The binder covers a patch of loops, edged by short stretches of strand and one face of a helix, on a flavodoxin-like domain-containing protein from Actinomycetes. This surface mixes aromatic and small nonpolar side chains with charged groups and exposed backbone.

Target sequence: MTRQSPADGPAVLLVYFSRPGENYREGGRRDLDVGNTTRLAQMIAGRIDCDRYEIVAADPYPDAYDATVERNRREQEDGARPEIVGELPDLSVYDAVLIGSPVWNTRAPMIIRTFLDRTDALAGMTVHPFLTYAVGEGSVVDDYVRLCPDADVRDGLAVRGEEVDDRGDAVDGWLRGNGLL

Starting minibinder, 66 residues: MEERIRAAFQSIKDKYTDKAEIFRALRDAYNEIGIDTGEGLELFKRLIREYFSDIPGLASLFNQVN

Structure prediction before any mutation:
């Protein structure tokens, strides 16, 4: 008796990093209780059966946008690996990972690379990136391909952060196109 | 790259005066030109400050850490 389990489909881990606080909206700045990437992750998690893991910085990013810009500039220049709070989940029990982040200055935040370093760059996994951006997607998906040469990195989903709540159809299409929904 | 950005910015400057419309046009140009490196982004922001010096805060909207 093995087909009554809710885990009969692929085992999926939903991983994401997100920054609430002062964020971009409508040509200006707005203070968000919940970051845009978290909102997109919640929308995805409401549609599929998955485990969730939020990447949380041990040294939290500031609420202030300009302070975050300056810190990110340094982290990207230095090739930083910001520390993640706590232990990572055991990835060996999953078939696929959805991994989400904002786009920071054309790339994923450097803390994503901390995660990749600690998970053997997702070797042997199917990887579905999802992104929230203010102005453009940058090179994030191409970076995943380069950083995870032993993973099957798919095209991913990119959504403008201020539009997340209106993009349910894009999420549905993306999940269906990848056999997740 | 710089020549493409300058041509786009001159066209945007000639066509729009409203900050929100200019921002959306700059965002479209950003993506059409394919700015995907830090060096390209810094050039793009420098040229925003050159062409749109009368609109405060416009370049800083491209400091993307959303």
């Amino acid at each position: 008796m093995t087909r009554q389990s809710p885990a009969d489909g692929p085992a999926v881990l939903l991983v994401y990093f997100s920054r609430p606080g002062e964020n971009y909206r409508e040509g200006g700045r707005r203070d968000l209780d919940v970051g845009n990437t978290t909102r997109l992750a919640q929308m995805i998690a409401g549609r599929i059966d998955c485990d969730r893991y939020e990447i949380v910085a041990a040294d939290p990013y500031p609420d202030a946008y300009d302070a975050t810009v300056e810190r990110n500039r340094r982290e990207q220049e230095d090739g930083a690996r910001p520390e993640i709070v706590g232990e990572l989940p055991d990835l060996s029990v999953y078939d696929a990972v959805l991994i989400g982040s904002p786009v920071w200055n054309t790339r994923a935040p450097m803390i994503i690379r901390t995660f990749l370093d600690r998970t053997d760059a997702l070797a042997g996994m199917t990887v579905h990136p999802f992104l929230t951006y203010a102005v453009g997607e940058g090179s994030v998906v191409d970076d995943y391909v380069r950083l995870c040469p032993d993973a099957d990195v798919r095209d991913g989903l990119a959504v403008r952060g201020e539009e997340v709540d209106d993009r349910g159809d894009a999420v549905d299409g993306w999940l269906r196109g990848n056999g997740l929904l | 790259m710089e020549e493409r950005i300058r041509a786009a910015f001159q066209s945007i400057k000639d066509k729009y005066t409203d900050k929100a419309e200019i921002f959306r046009a700059l965002r479209d140009a950003y993506n059409e030109i394919g700015i995907d490196t830090g060096e390209g982004l810094e050039l793009f922001k420098r040229l925003i400050r050159e062409y749109f010096s009368d609109i405060p805060g416009l370049a800083s909207l491209f400091n993307q850490v959303n």

All structures and binding effects described here are computed predictions, and none has been measured. Each step alters the incumbent, the best design so far.

## Step 1: The C-terminal residue

What does N66->V do at the binder's tip?

Prediction: The design ranks lower, so the starting sequence stays. N66 rests against target N23, Y24 and A134 and hydrogen-bonds to Y24 and W104. Valine lacks the amide that bonds to the Y24 backbone, which may matter, but the variant cannot be placed reliably.

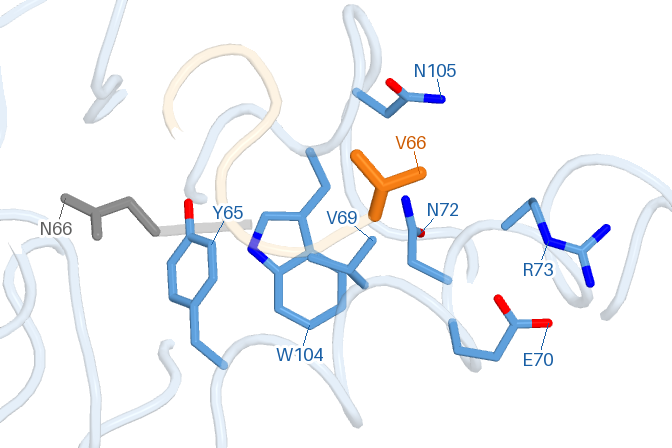
N66->V overlaid on the earlier pose, with the old side chain gray, the new one orange, and target residues including Y65, W104 and N105 blue. Each close-up shows one of several predicted models, with close polar atoms joined by dashes; a bond that most other predictions lack is treated as absent in the text.

## Step 2: Two new charges

How does F23->R/N63->D fare?

Prediction: The pair is expected to enhance affinity and is carried forward. F23 lies against target Y24 and V135, whereas arginine only grazes G27. D63 preserves the contacts with target Y65 and V69, and binder Q64 gains packing on N105. The contacts do not clearly explain the gain, and neither change can be credited alone.

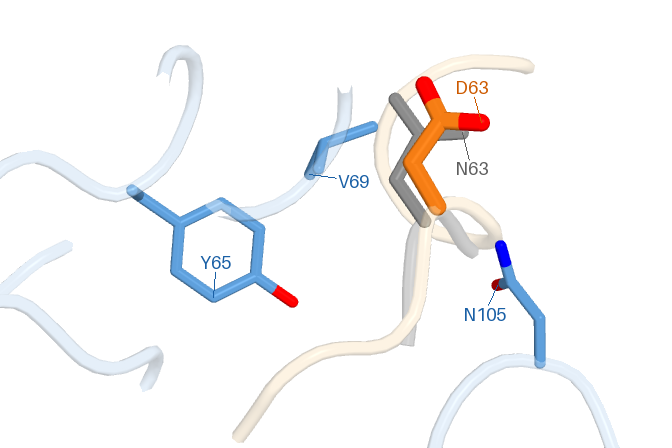
N63->D beside target Y65, V69 and N105.

## Step 3: A smaller nonpolar residue

What follows from F62->V in the binder's fourth helix?

Prediction: The modelled interaction gets much weaker, and F62 stays. Its ring leans on target V135. Valine may be too short to reach, though no dependable pose shows this.

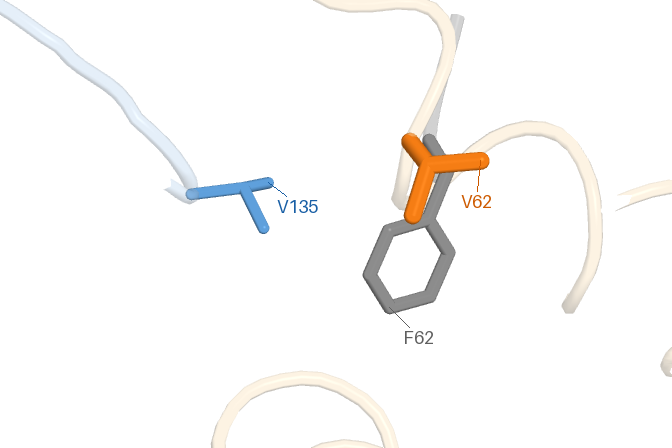
F62->V beside target V135.

## Step 4: Three polar positions

Where does N31->M/D36->M/Q64->R rank?

Prediction: It ranks far lower than the incumbent and has no credible placement. In the incumbent, N31, D36 and Q64 hydrogen-bond to target V135, S139 and N105, respectively. Disturbing that network is a plausible cause, but the three effects cannot be separated.

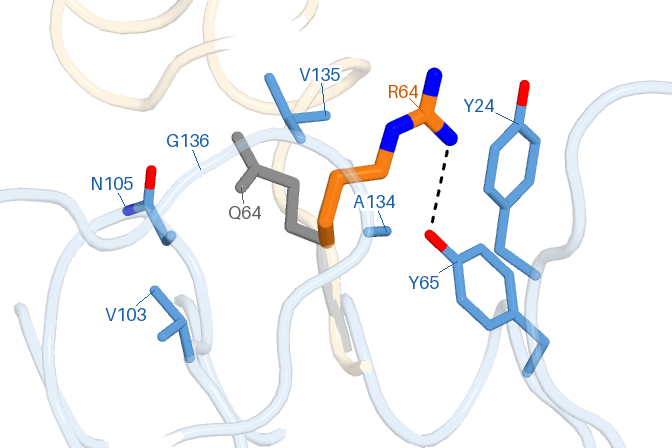
Q64->R near target N105, A134 and V135.

## Step 5: Proline at the tip

What happens with N66->P alone?

Prediction: Predicted affinity is far lower, so N66 remains. Proline removes the amide that bonds to target Y24 and restricts the binder's backbone. Either could be costly in this setting, but the bound arrangement is uncertain.

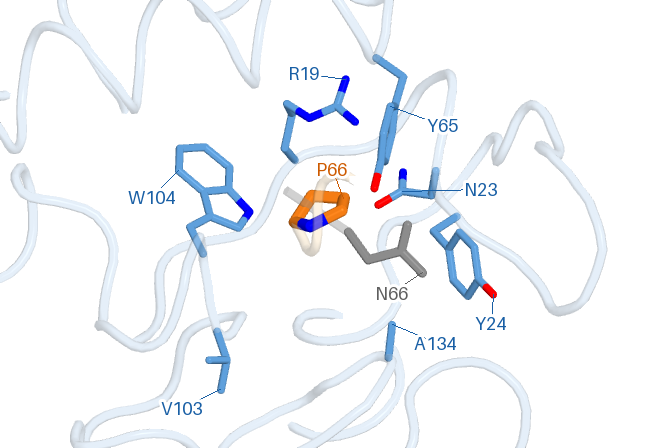
N66->P near target N23, Y24, W104 and A134.

## Step 6: Relocating aromatic rings

How does T37->Y/F62->I/N66->Y compare?

Prediction: It scores far below the incumbent, without a trustworthy pose. T37 only brushes target T106, while F62 and N66 have established contacts with V135 and Y24. Earlier single changes make those two positions suspects, without clearing position 37.

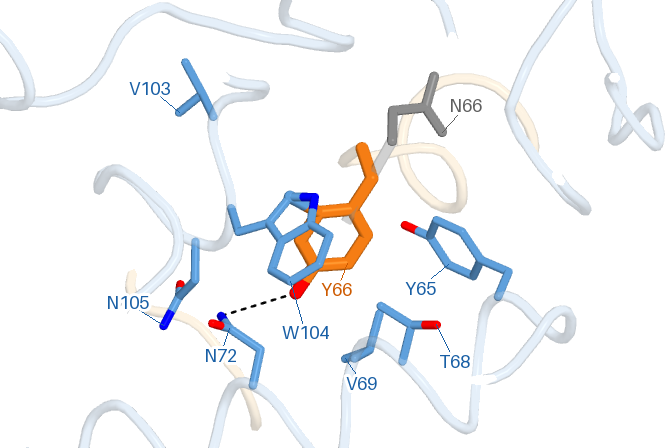
N66->Y near target Y65, V103 and W104.

## Step 7: Aromatics in the tail

What is the effect of Q64->W/V65->Y?

Prediction: These changes are expected to reduce affinity sharply and are dropped. Q64 pairs backbone to backbone with target N105, and binder V65 nestles among target Y65, T68, V69, N72 and W104. Large rings may crowd this site, although their positions remain unresolved.

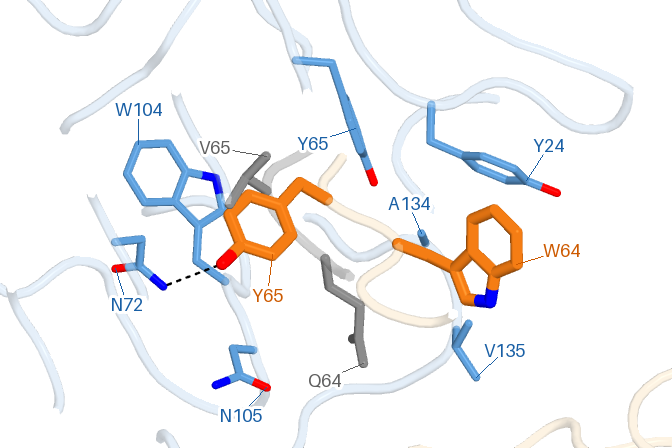
Q64->W/V65->Y among target Y65, W104, N105 and V135.

## Step 8: Replacing two charges

How does the design respond to R27->Q/D36->H?

Prediction: The modelled interaction gets far weaker, and the incumbent stands. Glutamine removes a like charge near target R160 but only skims V135, where arginine packs. H36 bonds to S139 through its backbone but gives up packing on G138. Binder N31 and N66 also lose hydrogen bonds to target V135 and W104, suggesting that the disturbance spreads.

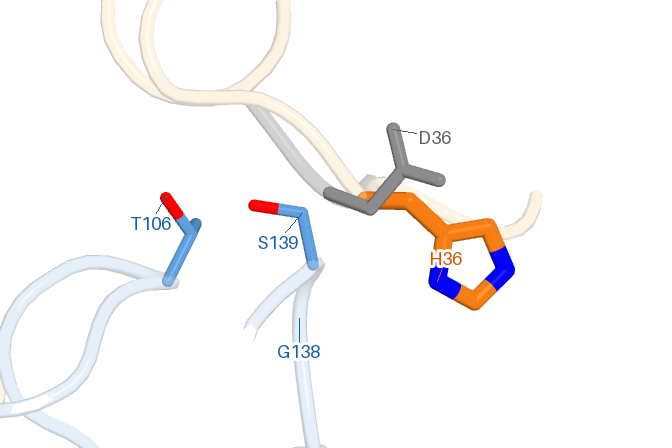
D36->H beside target T106, G138 and S139.

## Step 9: The two terminal residues

What does V65->F/N66->S bring?

Prediction: The variant ranks much lower and cannot be positioned with confidence. Phenylalanine may overfill valine's niche beside target W104, and serine may fall short of asparagine's bond to Y24. Neither explanation is tested separately.

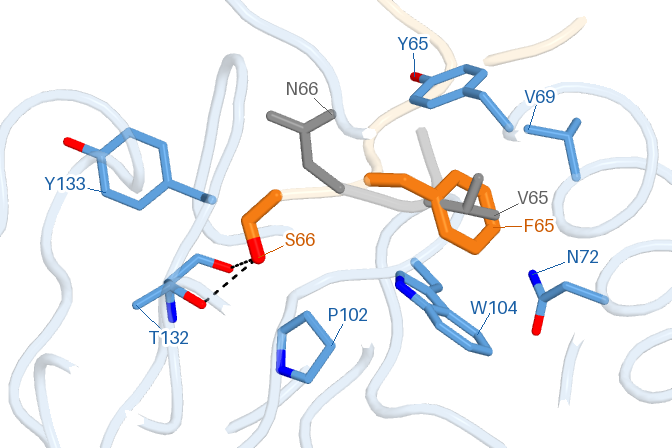
V65->F/N66->S near target Y65, V69, W104 and Y133.

## Step 10: Two helix positions

How does R27->L/S60->Y turn out?

Prediction: Computed affinity is much lower, and neither change is kept. R27 lies on target V135 near R160, while S60 scarcely meets Y24. As in step 8, removing the apparent charge repulsion brings no net benefit. With no reliable complex, the cause stays open.

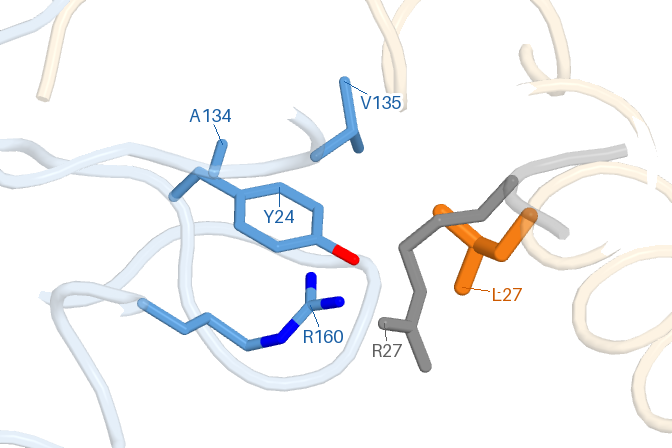
R27->L near target Y24, V135 and R160.

## Step 11: A shorter amide

Does Q64->N make a difference?

Prediction: It scores far below the incumbent and yields no convincing pose. Q64 bonds to target N105 through its backbone and packs against N105 and V135. Asparagine keeps the amide but is one carbon shorter, so reach or backbone preference probably matters.

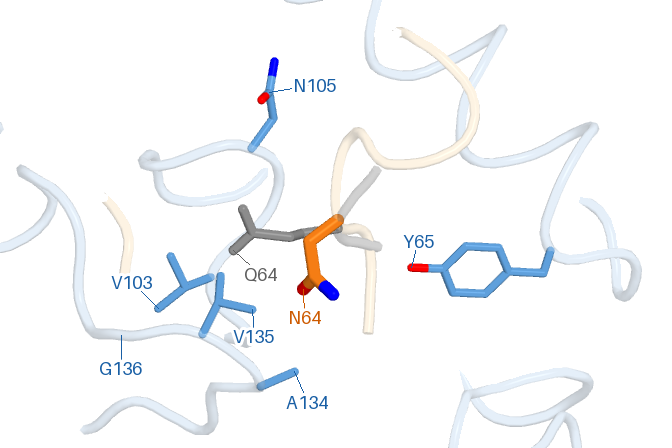
Q64->N among target N105, A134, V135 and G136.

## Step 12: Isoleucine and tryptophan

Where does R23->I/N66->W land?

Prediction: It ranks far lower and is discarded. I23 loses arginine's faint contact with target G27. W66 spreads over target Y24, Y65, Y133, A134 and E162, trading the bonds to Y24 and W104 for one to N23. Binder R27, Q64 and V65 each lose a contact, so fitting the ring may unsettle the wider interface.

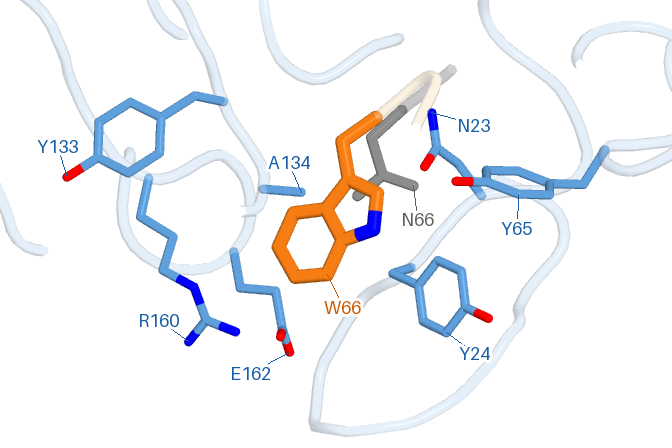
N66->W among target Y24, Y65, Y133 and E162.

## Step 13: Methionine and asparagine

What comes of F62->M/V65->N?

Prediction: The pair is expected to reduce affinity greatly, leaving the incumbent in place. It removes the ring on target V135 and puts a polar group where valine meets V69 and W104. Poorer nonpolar packing is a reasonable guess, since the new contacts are undetermined.

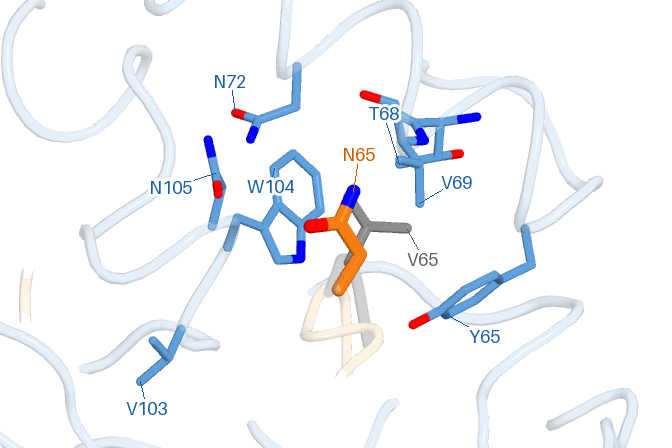
V65->N near target Y65, T68, V69 and W104.

## Step 14: Aspartate in the third helix

What does G38->D do?

Prediction: The modelled interaction gets stronger, and D38 joins the incumbent. Glycine hardly reaches target T106, whereas aspartate hydrogen-bonds to it and forms a salt bridge with R107. A carboxylate suits this adjacent hydroxyl and positive charge, which likely explains the gain.

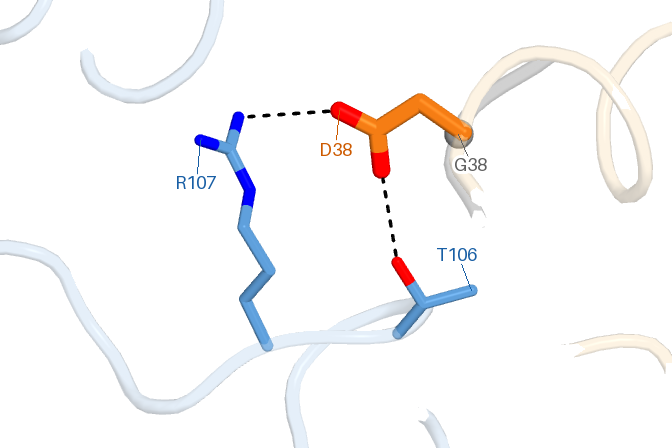
G38->D beside target T106 and R107.

## Step 15: Asparagine in the fourth helix

How does L61->N fare alone?

Prediction: Predicted affinity is far lower, so L61 stays. Both side chains lie against target Y24, and binder Q64 even gains contacts with V103, A134 and V135. The contacts do not account for the drop.

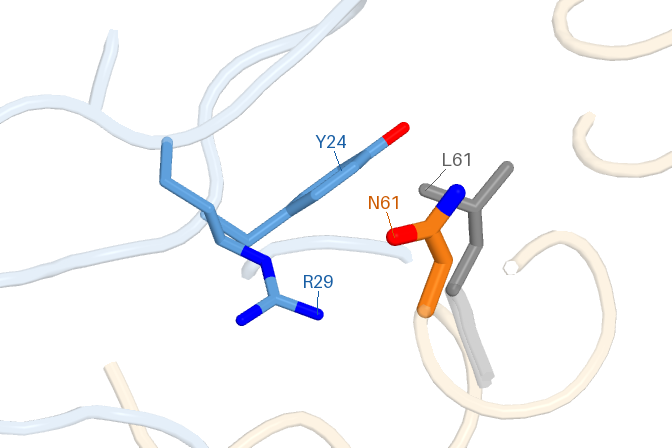
L61->N beside target Y24 and R29.

## Step 16: Changes in combination

What happens with I12->V/L61->N/N66->P?

Prediction: This design scores above the incumbent and replaces it. Position 12 has no steady target contact before or after, and N61 only skims Y24, G27 and V135. P66 leaves target N23 and Y24 for V103 and Y133, retaining A134 and the backbone bond to W104. Binder R27 gains a salt bridge with target E26, while binder V65 loses its bond to W104.

L61->N and N66->P each rank far lower alone, so their effects appear to depend on context. The tail may settle differently here, but no single change can take the credit.

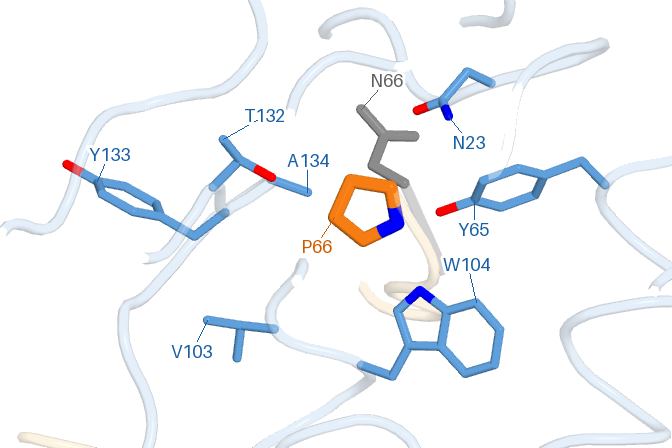
N66->P among target V103, W104, Y133 and A134.

## The design and its interface

The best design comes from step 16 and ranks far higher than the start, carrying I12->V/F23->R/G38->D/L61->N/N63->D/N66->P.

Final sequence: MEERIRAAFQSVKDKYTDKAEIRRALRDAYNEIGIDTDEGLELFKRLIREYFSDIPGLASNFDQVP

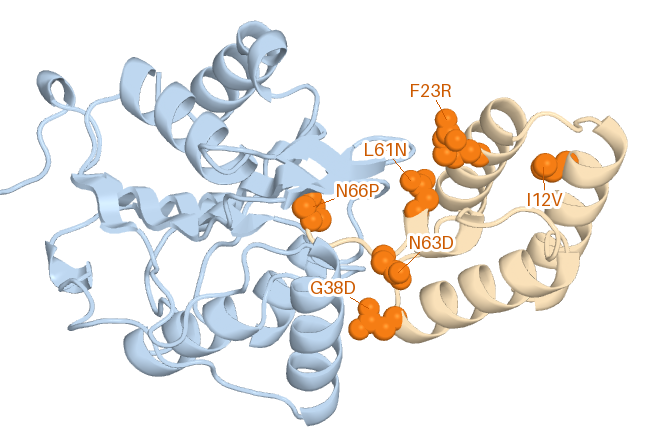
The final complex, with the target pale blue, the binder pale orange and side chains that differ from the start as orange spheres.

The predictions favor a closely fitted binder tail: phenylalanine at 62 against target V135, glutamine at 64 along N105, and compact valine at 65 between the target helix and W104. Binder Y30 and N31 add packing and a hydrogen bond at V135, while D36 meets G138 and S139. Aspartate at 38, facing target T106 and R107, is the only gain traced to a single change. Arginine at 27 pairs with target E26 despite lying near R160.

The predictions disfavor shrinking F62 or shortening Q64, and every combination that puts an aromatic ring at binder positions 64 to 66 ranks far lower. Leucine at 61 and asparagine at 66 are best not replaced singly: N61 and P66 are favored only in the design that carries both, along with V12.